Biochemist: A tryptophan on a helix stands out in this site on the DUF306 domain-containing protein from Sphingomonas pseudosanguinis. The binder is a nanobody, and both chains are numbered sequentially, without an antibody scheme.

The target is: MKCKLLLLCLLASCGSQEREVWTSVAMDGRRRSGFEIVTQDGQIVAGFDGCNRWAVSAQKDMINTELEECASDPLRAAYWALVRDGGAKPVRQERQLLLRRSGHQGIFIPKQ

The starting nanobody is: EVQLVESGGGQVETGGSLRLSCQASGSTDDVNQYAWFRQRPGKEREFVATIVVPSGGTTYGSSVKGRFTISRDNAKSTVYLQMNSLKPEDTAVYYCYAFSFEGSSWGQGTQVTVSS

Structure prediction before any mutation:
């Protein structure tokens, strides 16, 4: 295959190449900052659960990359219900990213 | 919620071996990742090894790679740390850690002492 075609396929497959970082403003109807998600190609690929950073590995495992001690936080469980196992499909409305799954919801805005 | 209890610590001479166990109970089906940490005297807690439950993939801290092996027995909900070629700098309290999507849990720790 010619470099041009492979390069064009790579560029086309990167149509949603923008890696965006989002930070929470609400979880389950409560004002809460400090959760993060990272999206790429419309998919959730990493984040911060208020305590530990995590990412999806090449083997599709969700890997906690910091392994820090965490205080109990029921909104962290709601966060994980939204992002685990490929995550809820994000819905973009204006400058917000909305997640809903399993009776939970989260509202995120772009992180600077 | 997951409860973790470590065992298998003790005193051993340089060059010796120990096998630590971590018995998990409670909501163990929700655990995504287990790890061992240690806290050496006067030091902060440091990462030793981790095992990812779905794939079985493992990662080790540089000071223990090649000498320590983390493993898991799914049937017994037990995580192991096989420690070989022990050195005095391996003297520490060893903690089991579990990460689940509903929260994280730590064990109480087990003391390992490696004498010269």
């Amino acid at each position: 295959m010619k470099c041009k075609l492979l390069l064009l396929c790579l560029l086309a497959s990167c149509g949603s190449q923008e890696r965006e970082v989002w930070t929470s403003v609400a979880m389950d109807g409560r004002r809460r900052s400090g959760f993060e998600i990272v999206t790429q190609d419309g998919q959730i690929v990493a984040g911060f659960d208020g305590c530990n950073r995590w990412a999806v590995s090449a083997q599709k495992d969700m890997i906690n990359t910091e392994l820090e001690e965490c205080a109990s936080d029921p909104l962290r469980a709601a966060y994980w219900a939204l992002v685990r196992d490929g995550g809820a499909k994000p819905v973009r409305q204006e400058r917000q990213l909305l997640l809903r799954r399993s009776g939970h919801q989260g509202i995120f805005i772009p992180k600077q | 919620e997951v409860q973790l209890v470590e065992s298998g610590g003790g005193q051993v001479e340089t060059g010796g071996s120990l096998r630590l166990s971590c018995q998990a109970s409670g909501s163990t089906d929700d655990v995504n990742q287990y790890a061992w940490f240690r806290q050496r005297p006067g030091k902060e807690r440091e990462f030793v090894a981790t095992i990812v439950v779905p794939s079985g993939g493992t990662t080790y801290g540089s000071s223990v790679k090649g000498r320590f092996t983390i493993s898991r027995d799914n049937a017994k909900s037990t995580v192991y740390l096989q420690m070989n070629s022990l050195k005095p700098e391996d003297t520490a309290v060893y903690y089991c850690y579990a990460f689940s999507f509903e929260g994280s849990s730590w064990g109480q720790g087990t003391q390992v002492t490696v004498s010269s």

How do they meet?

Structural biologist: Every structure and binding effect here is predicted by computer, not measured. That tryptophan, target Trp80, lies against the nanobody's CDR3. CDR1 and CDR2 meet a target strand running from Asp61 to Asn64, and framework residues reach the loop carrying target Leu67 and Glu69. Each variant is made from the parent, meaning the best design so far.

Biochemist: What does A35M do in CDR1?

Structural biologist: It is predicted to destabilize the complex. Binder Ala35 only grazes target Leu67. Methionine may need more room than is available, but the variant has no reliable pose to confirm that.

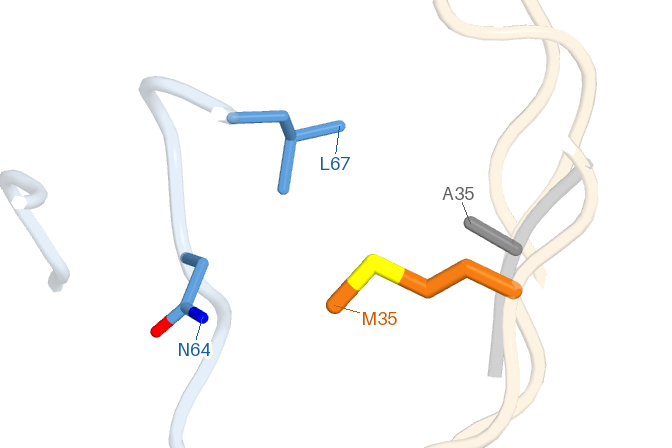
A35M near target Asn64 and Leu67, with the old side chain gray, the new one orange and target residues blue. These views use one predicted model apiece and draw its polar contacts as dashes; the text follows the consensus of the predictions, so the two can differ.

Biochemist: And F101S, in CDR3?

Structural biologist: The predicted effect is negative. Binder Phe101 rests against target Met62, Trp80 and Arg84. Serine's placement is uncertain, but so small and polar a side chain probably cannot cover that surface.

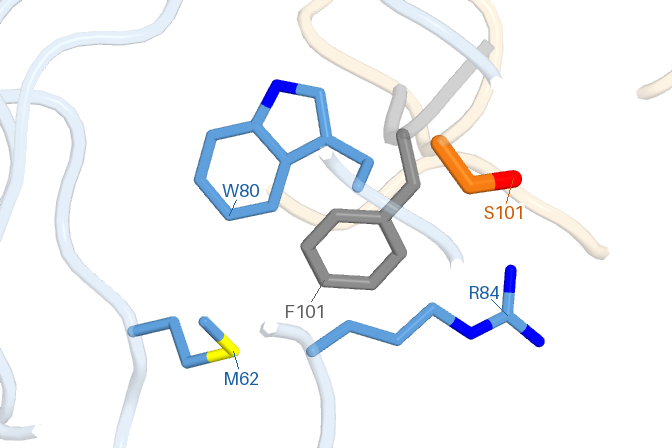
F101S laid onto the parent's pose, with target Met62, Trp80 and Arg84.

Biochemist: What about F99M with S104T, both in CDR3?

Structural biologist: That variant is predicted to bind more weakly. In the parent, Phe99 lies against target Asn64 and Trp80, while Ser104 brushes target Glu68 and Cys70. Neither replacement is placed with confidence, and this pair alone cannot tell us which is responsible.

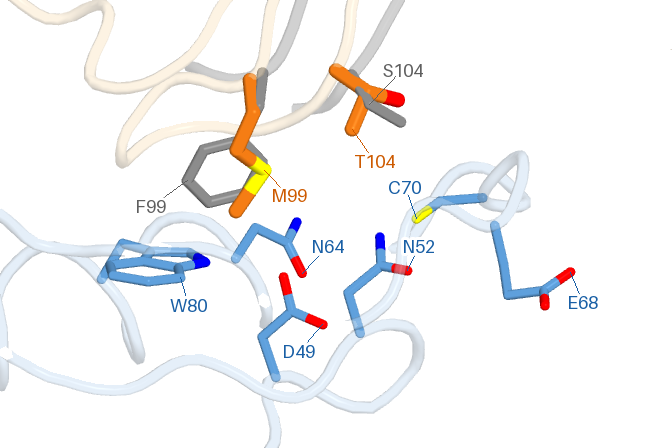
F99M and S104T among target Asn64, Glu68, Cys70 and Trp80.

Biochemist: And S104T by itself?

Structural biologist: The modelled interface improves greatly, and this becomes the parent. Where serine made only glancing contact, Thr104 hydrogen-bonds to the backbone of target Cys70 and packs against that residue. Threonine keeps the hydroxyl and adds a methyl group, which probably both fills space and orients the hydrogen bond. It also points to F99M as the liability in the previous pair.

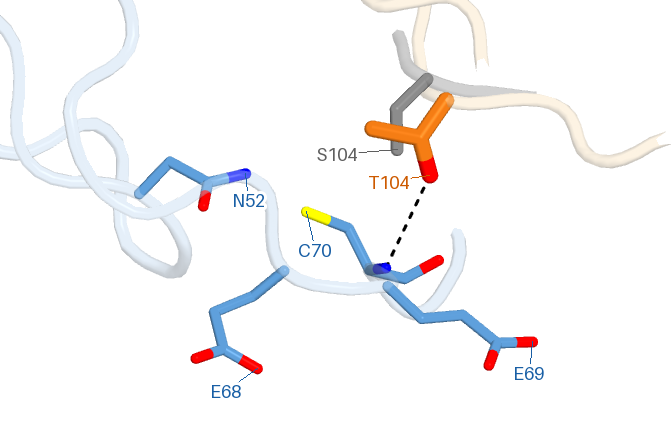
S104T beside target Asn52, Glu68, Glu69 and Cys70.

Biochemist: How does T50V in CDR2 fare with F99N?

Structural biologist: The predicted effect is strongly negative. Binder Thr50 hardly reaches target Leu67, whereas Phe99 lies on target Asn64 and Trp80. I suspect the lost ring, though the mutations come together and the new contacts are unresolved.

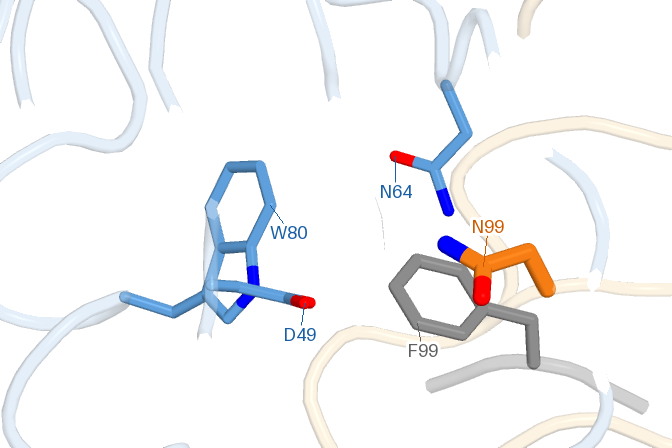
F99N with target Asp49, Asn64 and Trp80.

Biochemist: What about V52W with F99K?

Structural biologist: The modelled interface deteriorates sharply, leaving no dependable pose. Val52, in CDR2, fits against target Asp61 and Ile63, where tryptophan may be too bulky. Lysine at binder position 99 swaps a flat ring for a flexible, charged chain. Either could account for the loss.

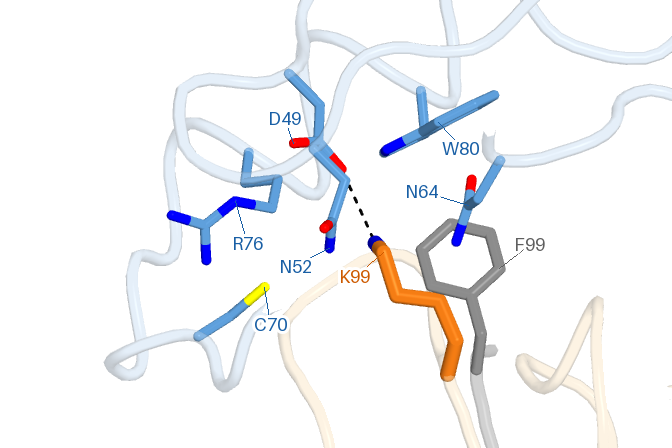
F99K with target Asp49, Asn64, Arg76 and Trp80.

Biochemist: And S55M, in CDR2?

Structural biologist: It is predicted to bind far more weakly. Binder Ser55 hydrogen-bonds to target Asp61. Methionine's position is unclear, but it has no hydroxyl to offer a carboxylate, so losing that bond is a likely cause.

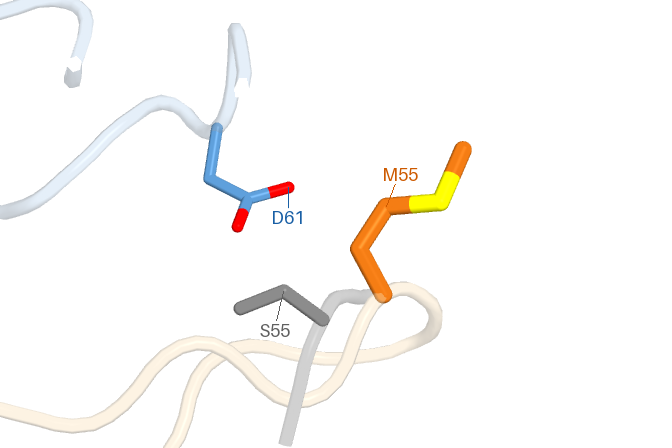
S55M beside target Asp61.

Biochemist: What happens with N32S and F99E?

Structural biologist: Together they are predicted to destabilize the complex severely. Asn32, in CDR1, hydrogen-bonds to the backbone of target Met62, and serine may be too short to do so. Glutamate seems a poor substitute for a ring against target Trp80. The model settles on no clear arrangement, and I cannot divide the blame.

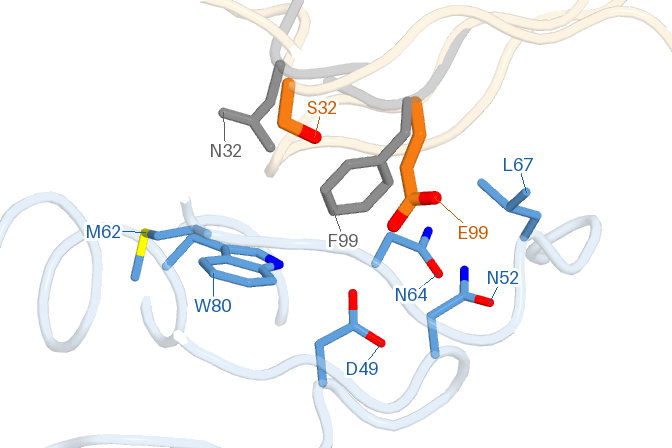
F99E and N32S laid onto the parent's pose, with target Asp49, Met62, Asn64 and Trp80.

Biochemist: How about F101L?

Structural biologist: The modelled interface deteriorates greatly. Leucine is hydrophobic, but branched and not flat, and it finds no convincing placement. The patch formed by target Met62, Trp80 and Arg84 seems to need more than greasiness: sulfur, indole and guanidinium groups can all interact favorably with an aromatic ring.

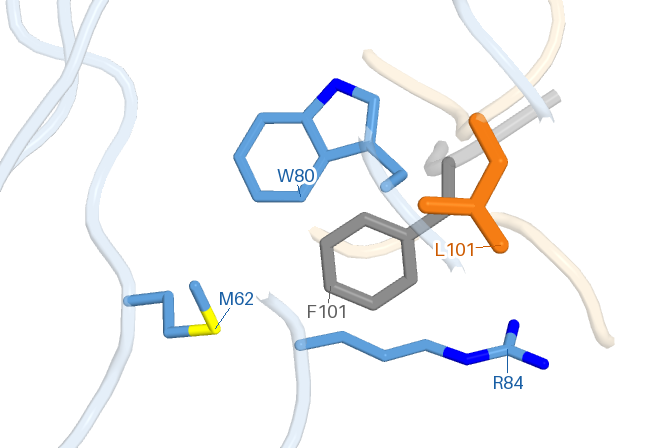
F101L with target Met62, Trp80 and Arg84.

Biochemist: And D30W with T104N?

Structural biologist: This variant is predicted to bind much more weakly. Asp30, in CDR1, has no lasting contact to lose, while Thr104 both bonds to and packs against target Cys70. Asparagine is polar but differently shaped, so it may fail at that double job. With the pose uncertain, the new tryptophan could also contribute.

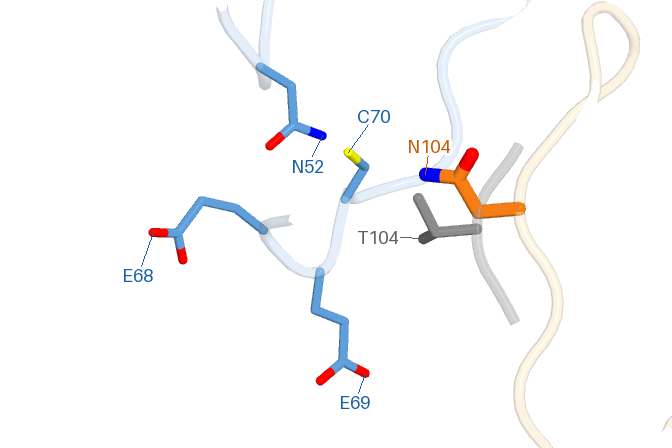
T104N beside target Asn52, Glu68, Glu69 and Cys70.

Biochemist: What does F101R do?

Structural biologist: Its predicted effect is heavily negative. The new contacts cannot be trusted, but arginine removes the ring from target Met62 and Trp80 and would bring a positive charge near target Arg84. Serine, leucine and arginine all fall short here, which suggests that phenylalanine's aromatic shape matters.

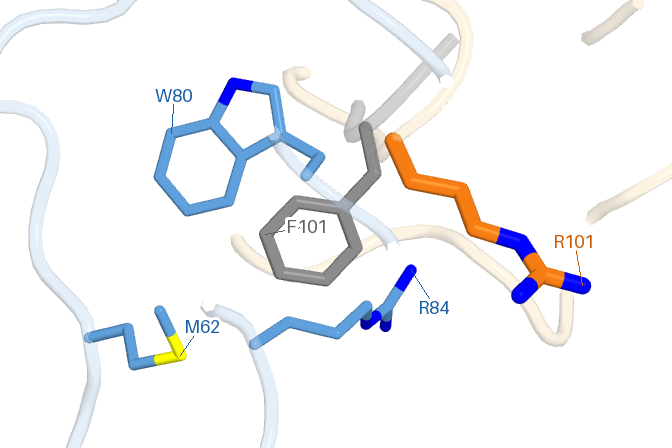
F101R with target Met62, Trp80 and Arg84.

Biochemist: And Y97V, at the start of CDR3?

Structural biologist: It is predicted to destabilize the complex greatly. In the parent, Tyr97 leans on target Leu67 and hydrogen-bonds to the backbone of target Glu68. Valine is not reliably located, but it lacks the hydroxyl and probably the reach for these contacts.

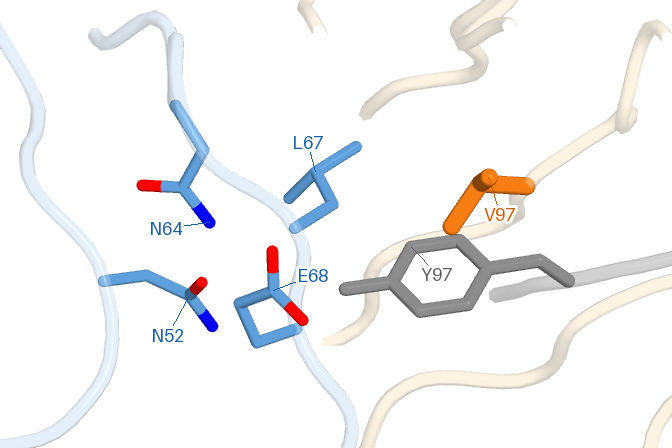
Y97V with target Asn52, Asn64, Leu67 and Glu68.

Biochemist: What about F101G with T104L?

Structural biologist: The modelled interface deteriorates badly, and no firm pose emerges. Glycine leaves no side chain to cover target Met62, Trp80 and Arg84, and leucine has no hydroxyl for the backbone of target Cys70. Both losses plausibly count.

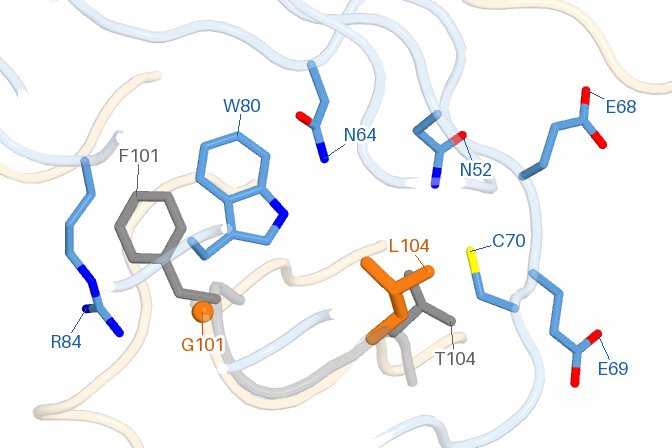
T104L and F101G with target Glu68, Cys70, Trp80 and Arg84.

Biochemist: And N32T with T104S?

Structural biologist: Much weaker binding is predicted. Returning to serine undoes the favorable mutation beside target Cys70, which could be enough by itself. Threonine at binder position 32 may also miss the backbone of target Met62, but the geometry is too uncertain to say.

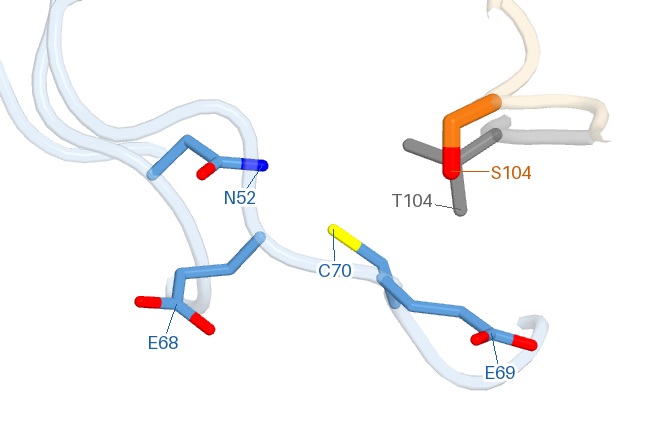
T104S beside target Asn52, Glu68, Glu69 and Cys70.

Biochemist: How does Q33A fare with T104S?

Structural biologist: Again the predicted effect is strongly negative, with no trustworthy pose. Gln33, in CDR1, lies against target Asn64 and hydrogen-bonds to its backbone, and alanine removes most of that side chain. Because the same reversion comes along, the value of Gln33 itself stays open.

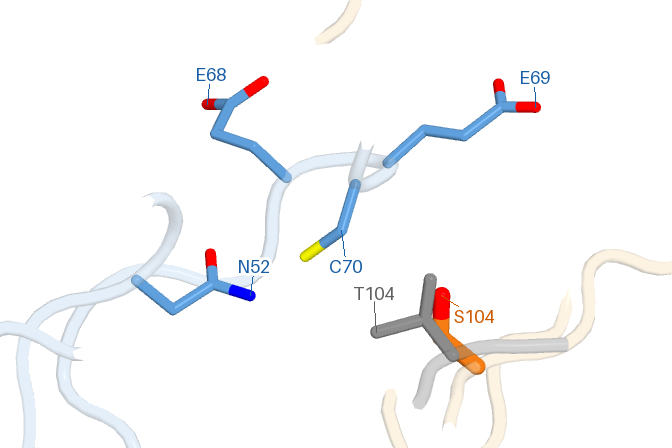
T104S with target Asn52 and Glu68 through Cys70.

Biochemist: What about Y97N?

Structural biologist: It is predicted to bind far more weakly. Asparagine can form hydrogen bonds, yet it takes up no definite position. Since neither it nor valine substitutes, I infer that tyrosine suits this spot by combining a ring for target Leu67 with a hydroxyl held far enough out to reach the target backbone.

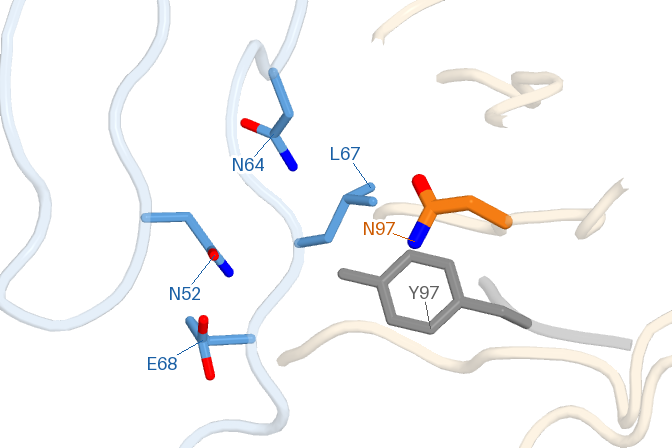
Y97N with target Asn52, Asn64, Leu67 and Glu68.

Biochemist: And D30E with G57S?

Structural biologist: The pair is predicted to stabilize the complex, and both mutations join Thr104 in the parent. Binder Asp30 had no steady partner, but Glu30 forms a salt bridge with target Arg84, probably because the extra methylene extends its reach. In CDR2, Ser57 just brushes target Asp61, where glycine made no lasting contact. The salt bridge is the likelier explanation, though neither mutation appears alone.

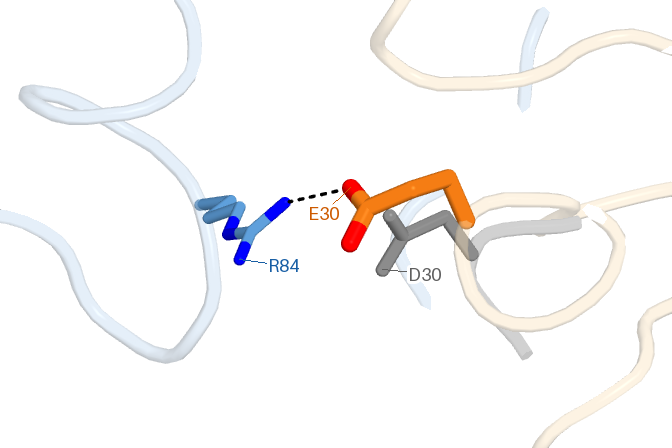
D30E with target Arg84.

Biochemist: What happens with F99W and G103Y?

Structural biologist: This variant is predicted to bind much more tightly and becomes the parent. Trp99 meets target Asn64 and Trp80 as phenylalanine did, but with a broader aromatic face. Tyr103, like the glycine before it, has no steady target contact, yet neighboring binder Glu102 now packs against target Arg76 and Ala77. The larger ring may fit better, or replacing glycine may reshape CDR3; the two effects cannot be separated.

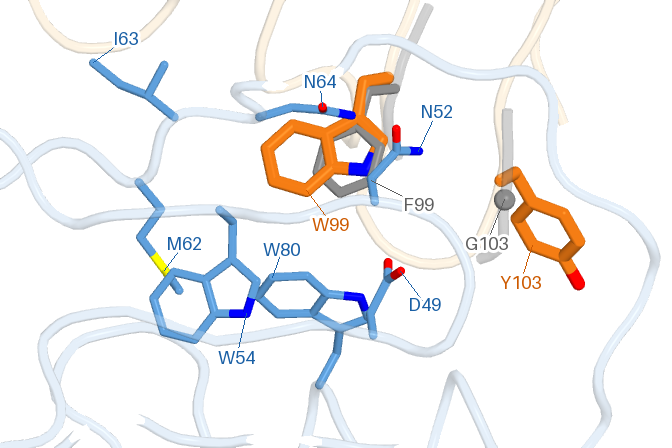
F99W and G103Y with target Trp54, Met62, Asn64 and Trp80.

Biochemist: Which design comes out best overall?

Structural biologist: That one, carrying D30E, G57S, F99W, G103Y and S104T. It is predicted to bind far more tightly than the starting nanobody, and its interface is modelled with confidence.

Its sequence is: EVQLVESGGGQVETGGSLRLSCQASGSTDEVNQYAWFRQRPGKEREFVATIVVPSGSTTYGSSVKGRFTISRDNAKSTVYLQMNSLKPEDTAVYYCYAWSFEYTSWGQGTQVTVSS

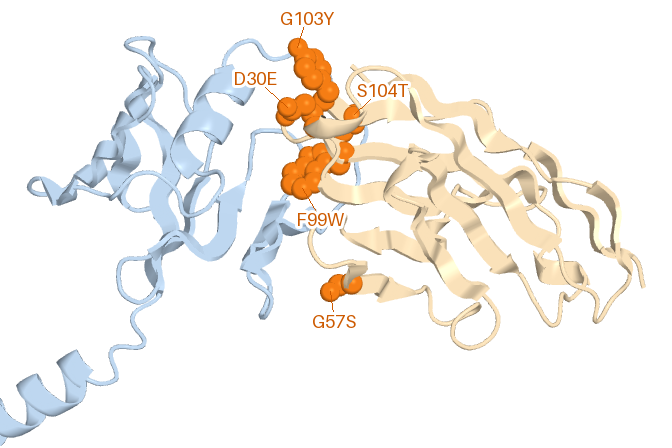
The whole final complex, with the target pale blue, the binder pale orange and side chains that differ from the start as orange spheres.

Biochemist: So what does this target want from a binder?

Structural biologist: The predictions favor an aromatic core in CDR3: Phe101 against target Met62, Trp80 and Arg84; Tyr97 against target Leu67, with hydrogen bonds to Asn64 and the Glu68 backbone; and a ring at position 99 beside target Trp80, with tryptophan doing best in the company of binder Tyr103.

Around that core, they favor polar side chains of well-matched length. The clearest cases are Thr104 for the backbone of target Cys70 and Ser55 for target Asp61. Binder Glu30 reaching target Arg84, and binder Asn32 and Gln33 bonding to the target strand's backbone, also look worth keeping, though that evidence comes from paired mutations.

They disfavor nonaromatic replacements at binder positions 97, 99 and 101, even hydrophobic ones, as well as methionine at 35 or 55 and giving up Thr104. Where the modelled interface improves, the residues that firmly engage the target keep their chemistry and grow a little: serine to threonine, aspartate to glutamate, phenylalanine to tryptophan.